# Mutating a nanobody against ribosome-recycling factor

The starting design was a 121-residue nanobody (VHH), modelled against the helices and loops of ribosome-recycling factor from a PVC group bacterium. All structures and binding effects described here were computed, and none was measured.

Target sequence: MPYRIIISKAKDKMNHSIEHLHHEFNGIRTGKASPTLVEDIRVEAYGSNMPLKEMAGISTPESRLILIQPWDQNTVPAIVKAIQSSSLGITPVDDGRVVRVPIPELDEERRKELDKHVKHMAEEARVVIRNIRREKNEKLKNMKKNGELTEDDLRDSEKQMQKLTDDFINKIGEALKHKEEEIFTI

Starting nanobody: EVQLVESGGGVVQPGGSLRLSCAASGFTFRFYVMYWYRQAAGIERELIASINAYGGTYYVKSVKGRFTISRDNSENTMYLQMNSLRAEDTGLYYCATANPYIAGPGGKKHWGQGTLVTVSS

Modelled complex:
Amino acid sequence: MPYRIIISKAKDKMNHSIEHLHHEFNGIRTGKASPTLVEDIRVEAYGSNMPLKEMAGISTPESRLILIQPWDQNTVPAIVKAIQSSSLGITPVDDGRVVRVPIPELDEERRKELDKHVKHMAEEARVVIRNIRREKNEKLKNMKKNGELTEDDLRDSEKQMQKLTDDFINKIGEALKHKEEEIFTI
Amino acid sequence: EVQLVESGGGVVQPGGSLRLSCAASGFTFRFYVMYWYRQAAGIERELIASINAYGGTYYVKSVKGRFTISRDNSENTMYLQMNSLRAEDTGLYYCATANPYIAGPGGKKHWGQGTLVTVSS
């Protein structure tokens, strides 16, 4: 099938979109400690700027505690500063060797506000999926115009593209539902 | 639209005090992290203090013990009480805020216009 590579490329781009949504959802604070809350925070150390995960061990020894164990204890002040400069909104505690990030519980009002944001994130992901469909459908139409596809090939490929789009829209809806369940679990 | 308006800057003698205010609108103030940044001439903005939604505070070493950050959620206002001011505290002071529920690019800080503090004899 002459359009197979275009459908495959669309699927790859759509997979990247849903992987991005999952990553964004894992960065959403829901009252559970997770390394994903801090691992991408940029730290100024050694004259460079690097992600926290590249300079420290990050673990969750308790459900509401993130433990950061720097490879080099001299970076503890830089790590504390980076966490405080981030949007995390949690005051870390350190003993000069390790940095502890306590995760407070969410109250009802904060859970409702968080739900509004994850709904927005899901809709942004749906827009990306629909934009990929538009871009790839335009490419298929140009291939038909150039004689690379028959009329039947174009029709079949657009049908497959729409099915792929619907499948990923459904995956986004499922990811949102799962995240909302997590947000409202006490 | 997020709006932050700083006030309270001015000229003061070394050892003096100033209180800065940051009036906020366009977001649910009590859920956001609030920051004070300082920019001296020819230098990048530096974080000097922050206060999270739960009242937790952070200060850089150069201001700890001299500056106090606070917030009044009923007035949508953050404050910086600056005591024992030094010449090196001179600079443009910015209010900033971020949504603590969103990590990464979607959690970009929003900035005020800045208020000037000059510490000179």

Numbering is sequential along each chain and follows no antibody scheme. In CDR1, R30 and F31 met the target helix around E109, while V33 and Y35 faced the target's S85–G89 stretch. CDR2 reached from target K81 and Q84 across T91 to P104. CDR3 lay against target G27, S87 and the helix carrying L114 and H117, and framework L47 rested on target Q84 and S85.

## Y35F+P100D

Y35 in CDR1 packed against target S85 and hydrogen-bonded to the S86 backbone, while P100 in CDR3 only grazed target S87, L88 and G89. The double mutant scored above the starting design and became the reference, the design on which further mutations were made.

D100 formed salt bridges with target R29 and R110, plus a backbone hydrogen bond to R29. F35 kept the packing without the hydrogen bond, and binder Y58 lost contact with target V80. Pairing an acid with the arginines probably helped, although this mutant did not separate the mutations.

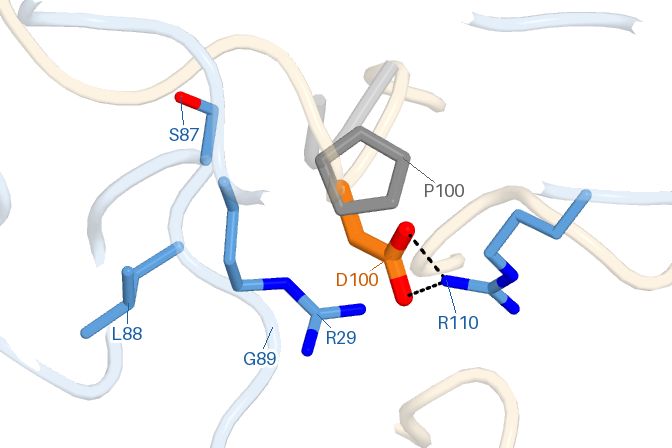
P100D, with the old side chain in gray, the new one in orange, and target R29, S87, L88, G89 and R110 in blue. Dashes in these pictures mark polar contacts in a single prediction; the discussion ignores those that don't recur across predictions.

## D100I

Isoleucine replaced the aspartate that bridged target R29 and R110. Predicted affinity fell sharply. The mutant could not be placed reliably on the target, plausibly because a hydrocarbon side chain offered the arginines no countercharge.

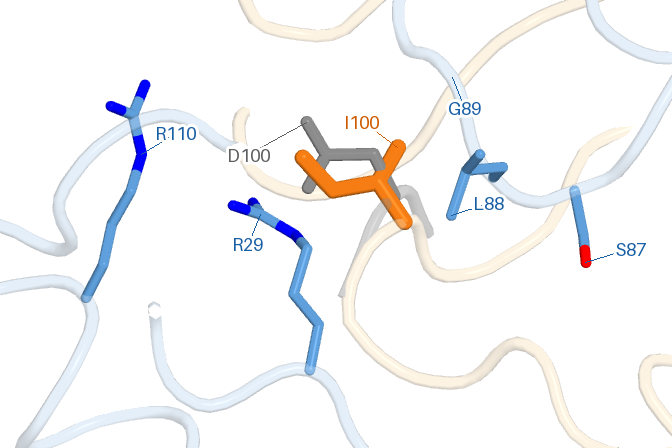
D100I with target R29, R110 and S87–G89.

## N52H

N52 in CDR2 lay against target G89 and hydrogen-bonded to T91. With histidine there, the mutant scored far below the reference. Its pose was uncertain, but the ring may have been too large for a site so close to the target loop.

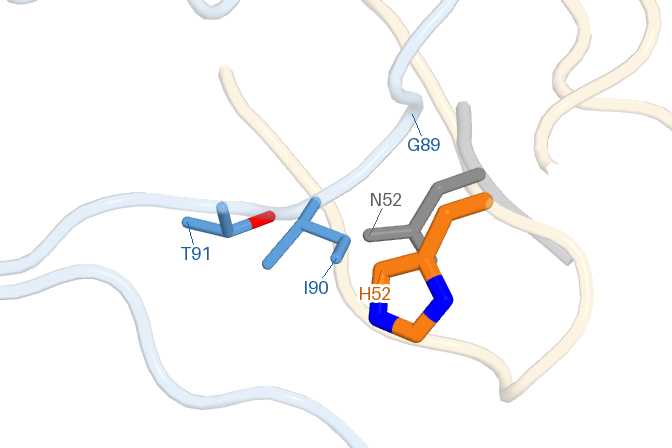
N52H beside target G89, I90 and T91.

## F31H

The ring of F31 in CDR1 rested on target E109, R110 and E113. Histidine raised predicted affinity, and this mutant became the reference. H31 still packed against E109 and R110 and now hydrogen-bonded to E113, suggesting that a polar ring suited this charged helix face better.

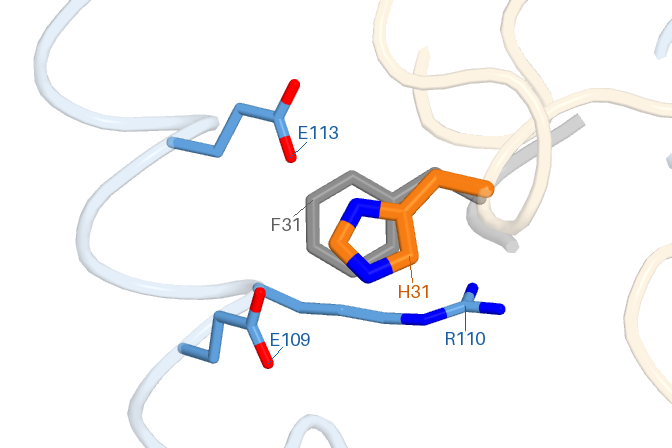
F31H against target E109, R110 and E113.

## Y101Q

Y101 in CDR3 packed against target R110 and L114, and its backbone hydrogen-bonded to that of R29. The glutamine mutant scored far above the reference and replaced it.

Q101 made the same contacts, while binder Y54 lost a hydrogen bond to target R110, so the contacts did not explain the gain. A slimmer, flexible side chain may have fitted more easily beside R110.

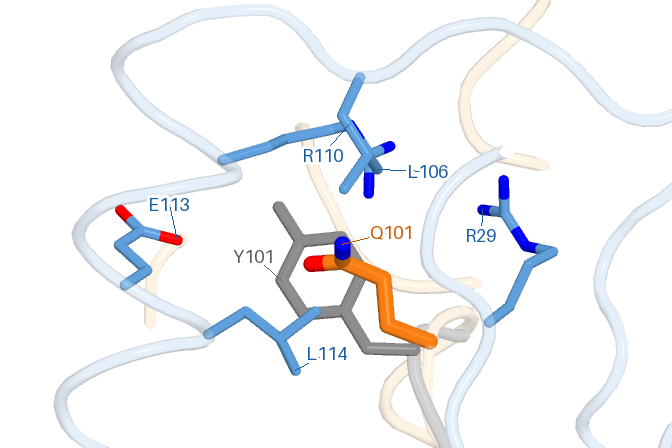
Y101Q among target R29, L106, R110, E113 and L114.

## A98S

A98 in CDR3 sat against target S87. Changing it to serine lowered predicted affinity. S98 kept that contact, but binder V33 lost its own with S87, and binder G104 gained a backbone hydrogen bond with target G27. The hydroxyl may have disturbed the close packing around S87.

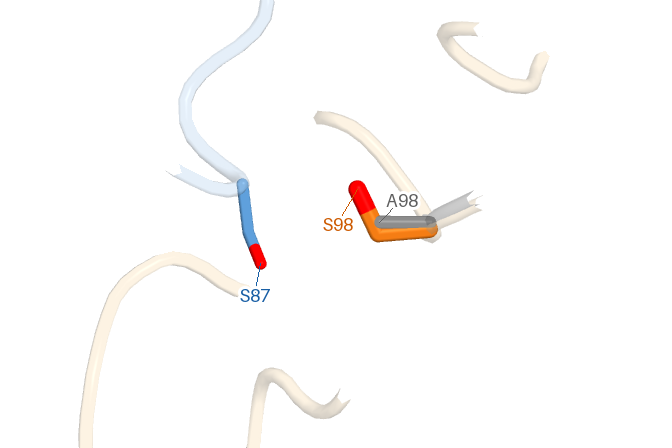
A98S next to target S87.

## I102Y

Tyrosine replaced I102, the CDR3 residue resting on target H117. The mutant fell far below the reference. No dependable pose emerged, and one possible reason was a lack of room for the longer, rigid side chain.

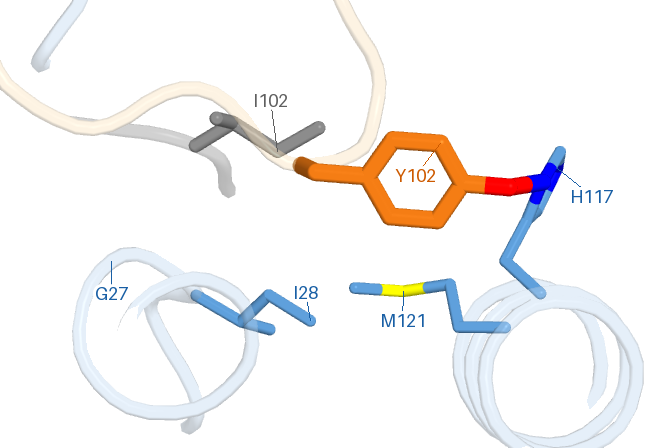
I102Y with target G27, I28, H117 and M121.

## S50T+G107R

S50 in CDR2 and G107 in CDR3 made only glancing contact with target Q84 and S87, respectively. Predicted affinity stayed about level, and neither mutation was kept.

T50 hydrogen-bonded to the Q84 backbone, while R107 still only brushed S87. Binder F35 gained packing with target S86, and binder T28 lost packing with target E113. These small shifts may have offset one another.

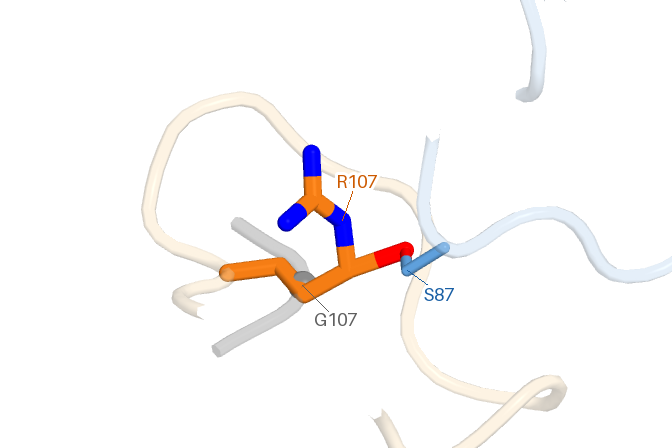
G107R near target S87.

## Y58T+A103M

Y58 in CDR2 lay across target K81 and Q84. A103 in CDR3 touched target L37 and L88 and shared a backbone hydrogen bond with G27. Together, the mutations brought a large fall in predicted affinity.

M103 retained the alanine's contacts, but T58 reached only Q84. Binder N52 lost its hydrogen bond to target T91, and binder T28 and V33 lost packing, although Y54 regained its bond to target R110. The lost aromatic ring was a likely cause, but a cost from methionine could not be excluded.

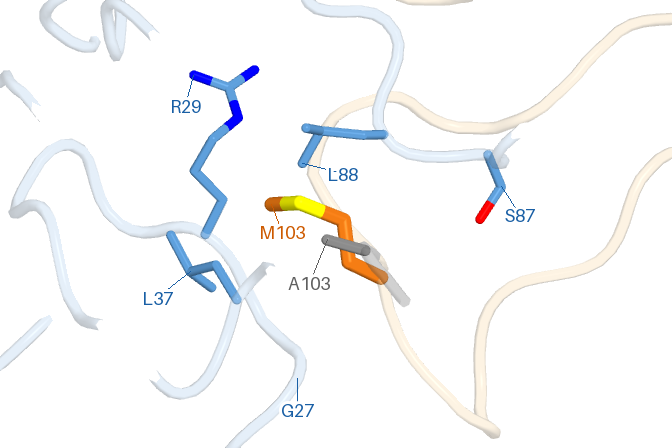
A103M with target G27, R29, L37, S87 and L88.

## F35Y

This mutation restored the starting tyrosine where F35 packed against target S85. It scored below the reference. Y35 hydrogen-bonded to the S86 backbone but gave up the S85 packing, and binder V33 lost contact with target S87. Packing seemed to be worth more here than the hydrogen bond.

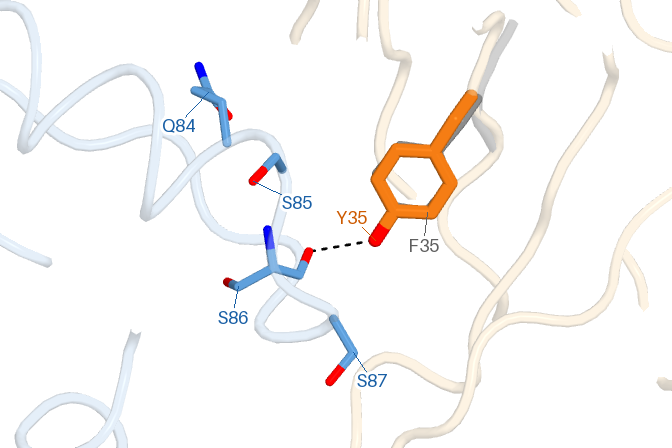
F35Y beside target Q84–S87.

## G106S

G106 in CDR3 lay just within reach of target E24. The serine mutant scored about even with the reference and was not carried forward. S106 packed against E24 and hydrogen-bonded to it, while binder T28 lost both kinds of contact with target E113, perhaps cancelling any benefit.

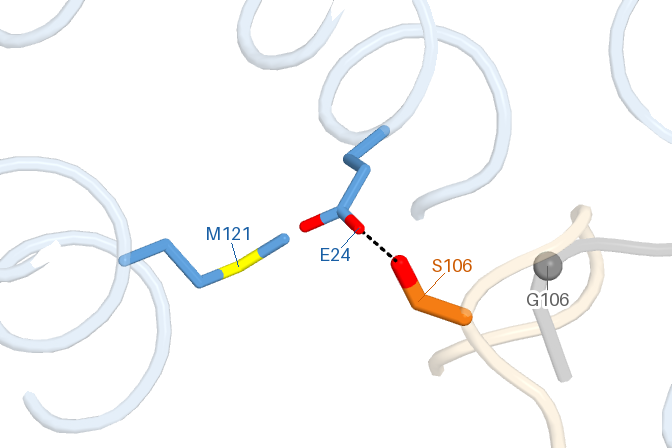
G106S with target E24 and M121.

## Y58N+Q101Y

Y58 covered target K81 and Q84, while Q101 met target R110, L114 and the R29 backbone. Predicted affinity dropped steeply when both were changed, and the model gave no trustworthy pose. Q101Y undid an earlier large gain and probably contributed, leaving the share of Y58N unknown.

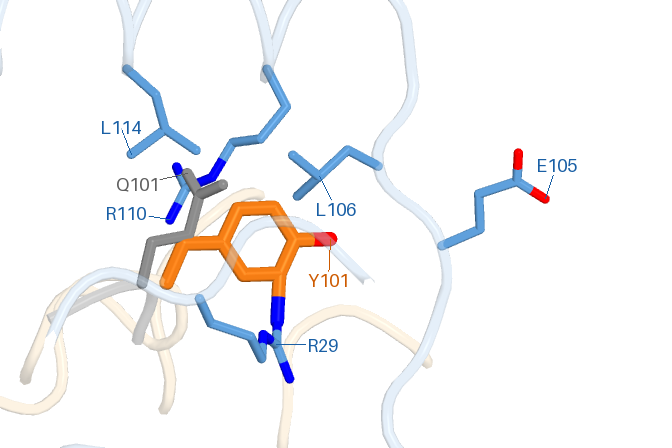
Q101Y among target R29, E105, L106, R110 and L114.

## A103V

Valine replaced A103, which touched target L37 and L88 and bonded to the G27 backbone. Predicted affinity was essentially unchanged, so the reference kept alanine. V103 preserved those contacts and added packing with target G27 and S87, and binder G104 gained a backbone hydrogen bond with G27. The site apparently accepted a little more bulk without rewarding it.

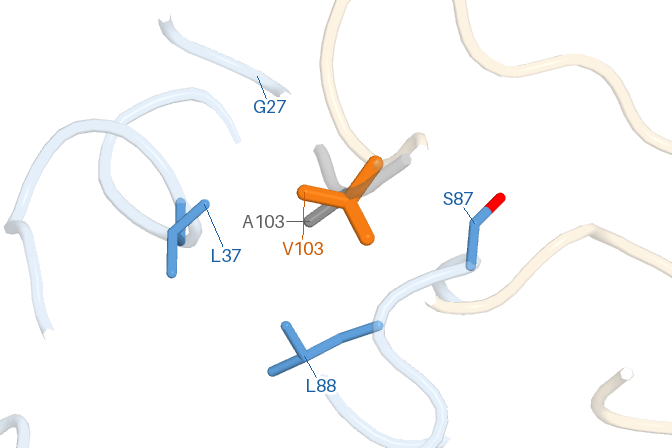
A103V with target G27, L37, S87 and L88.

## G104M

G104 in CDR3 had only a faint contact with target L37. Methionine put the mutant below the reference. M104 merely skimmed target E24, G27 and S87, and binder T28 lost packing with target E113. The loop may have given up glycine's flexibility for little in return.

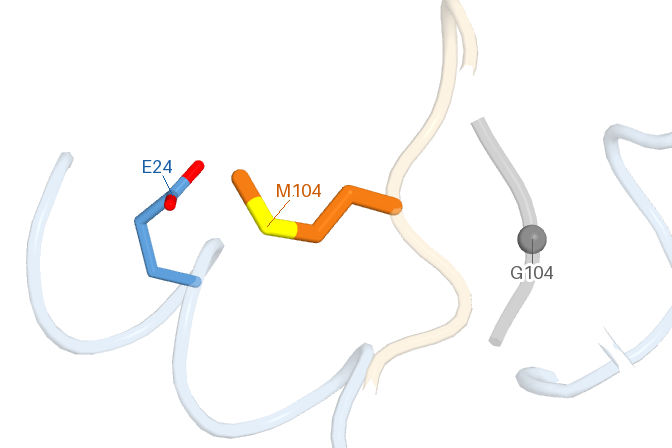
G104M near target E24, with the old binder laid onto the new pose.

## Y58D+A98Y

Y58 packed against target K81 and Q84, and A98 against target S87. The double mutant scored far below the reference and had no reliable pose. Removing the ring at 58, crowding the site at 98, or both could have been responsible.

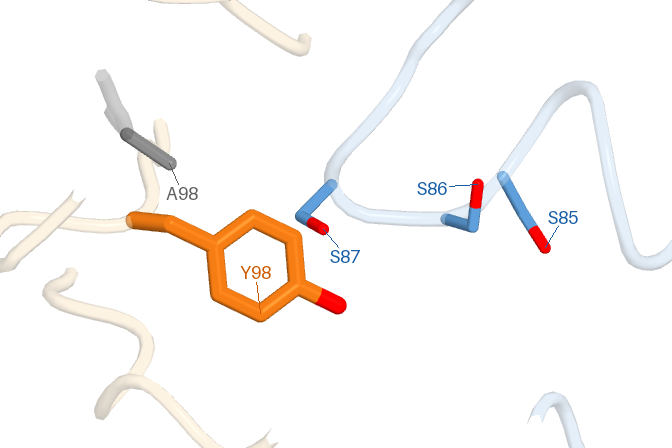
A98Y beside target S85, S86 and S87.

## Y58V

Here the tyrosine lying on target K81 and Q84 was changed on its own. Predicted affinity fell a long way. V58 touched Q84 but not K81. Hydrogen bonds from binder N52 to target T91 and from binder T28 to target E113 disappeared, while that from Y54 to target R110 returned. The long, flat tyrosine probably helped to seat CDR2, which would fit the other mutants at this position.

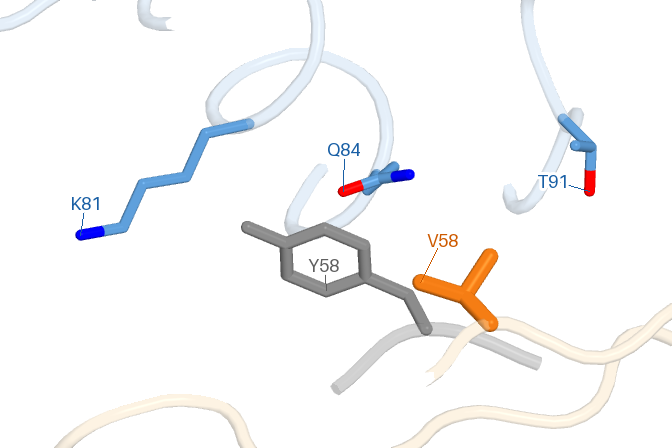
Y58V with target K81, Q84 and T91.

## H31D

H31 rested on target E109 and R110 and hydrogen-bonded to E113. With aspartate in its place, the mutant scored far below the reference.

D31 engaged R110 through packing, a salt bridge and a backbone hydrogen bond, but lost E109 and E113. Binder T28 also lost its contacts with E113. Repulsion from the flanking glutamates likely outweighed the new salt bridge.

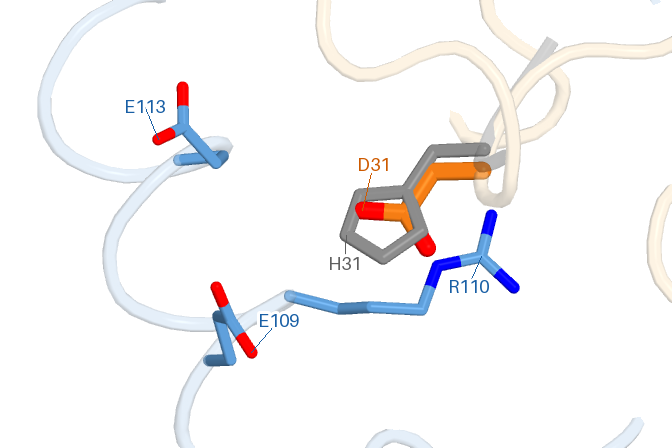
H31D against target E109, R110 and E113.

## D100L

Leucine replaced D100, the salt-bridge partner of target R29 and R110. The loss in predicted affinity was large, and the pose was unresolved. As with isoleucine, the likely cause was a nonpolar side chain where the arginines favored a negative charge.

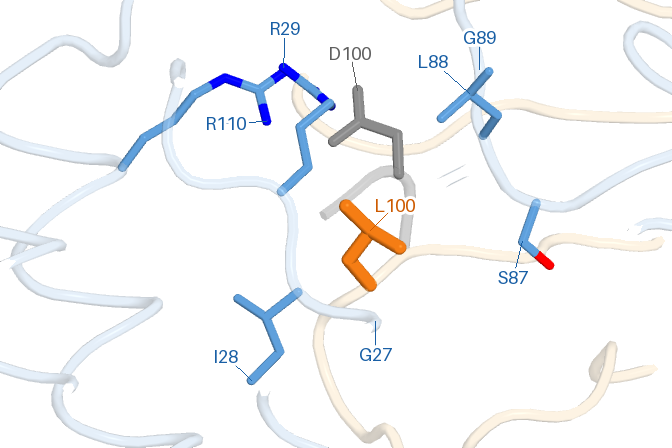
D100L laid onto the earlier design's pose, with target G27–R29, S87–G89 and R110.

## Y35F+P100D+F31H+Y101Q

The best design overall carried these four mutations. It scored far above the starting design, and its interface was predicted with confidence.

Final nanobody: EVQLVESGGGVVQPGGSLRLSCAASGFTFRHYVMFWYRQAAGIERELIASINAYGGTYYVKSVKGRFTISRDNSENTMYLQMNSLRAEDTGLYYCATANDQIAGPGGKKHWGQGTLVTVSS

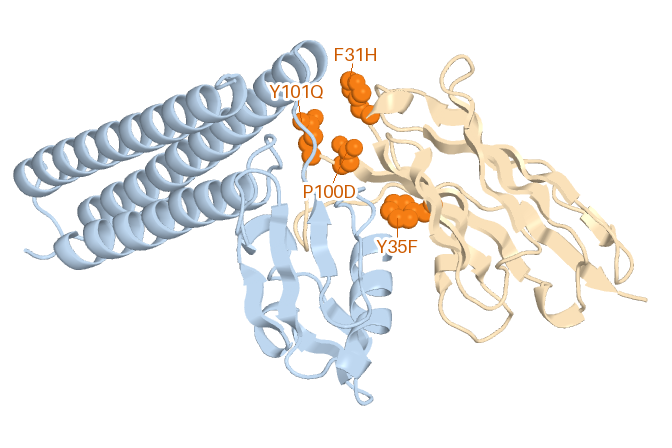
The final complex, with the target in pale blue, the binder in pale orange and the side chains changed from the start as orange spheres.

## What the predictions favored

In CDR3, the predictions favored aspartate at 100 to pair with target R29 and R110, glutamine over tyrosine at 101, and isoleucine over tyrosine at 102 against target H117. The backbone at 101 and 103 bonded to target R29 and G27. In CDR1, they favored a polar ring at 31 for the charged E109–E113 face of the target, and phenylalanine at 35 against target S85. In CDR2, they favored a compact asparagine at 52 beside target G89 and T91, and tyrosine at 58 spanning target K81 and Q84.

They disfavored aliphatic residues at binder position 100, an acid at 31, a smaller side chain at 58, rings at 52 or 102, serine at 98 and methionine at 104. Added contacts at 50, 103 and 106 brought no clear predicted gain, so a new contact was best judged together with its neighboring charges and whatever it displaced.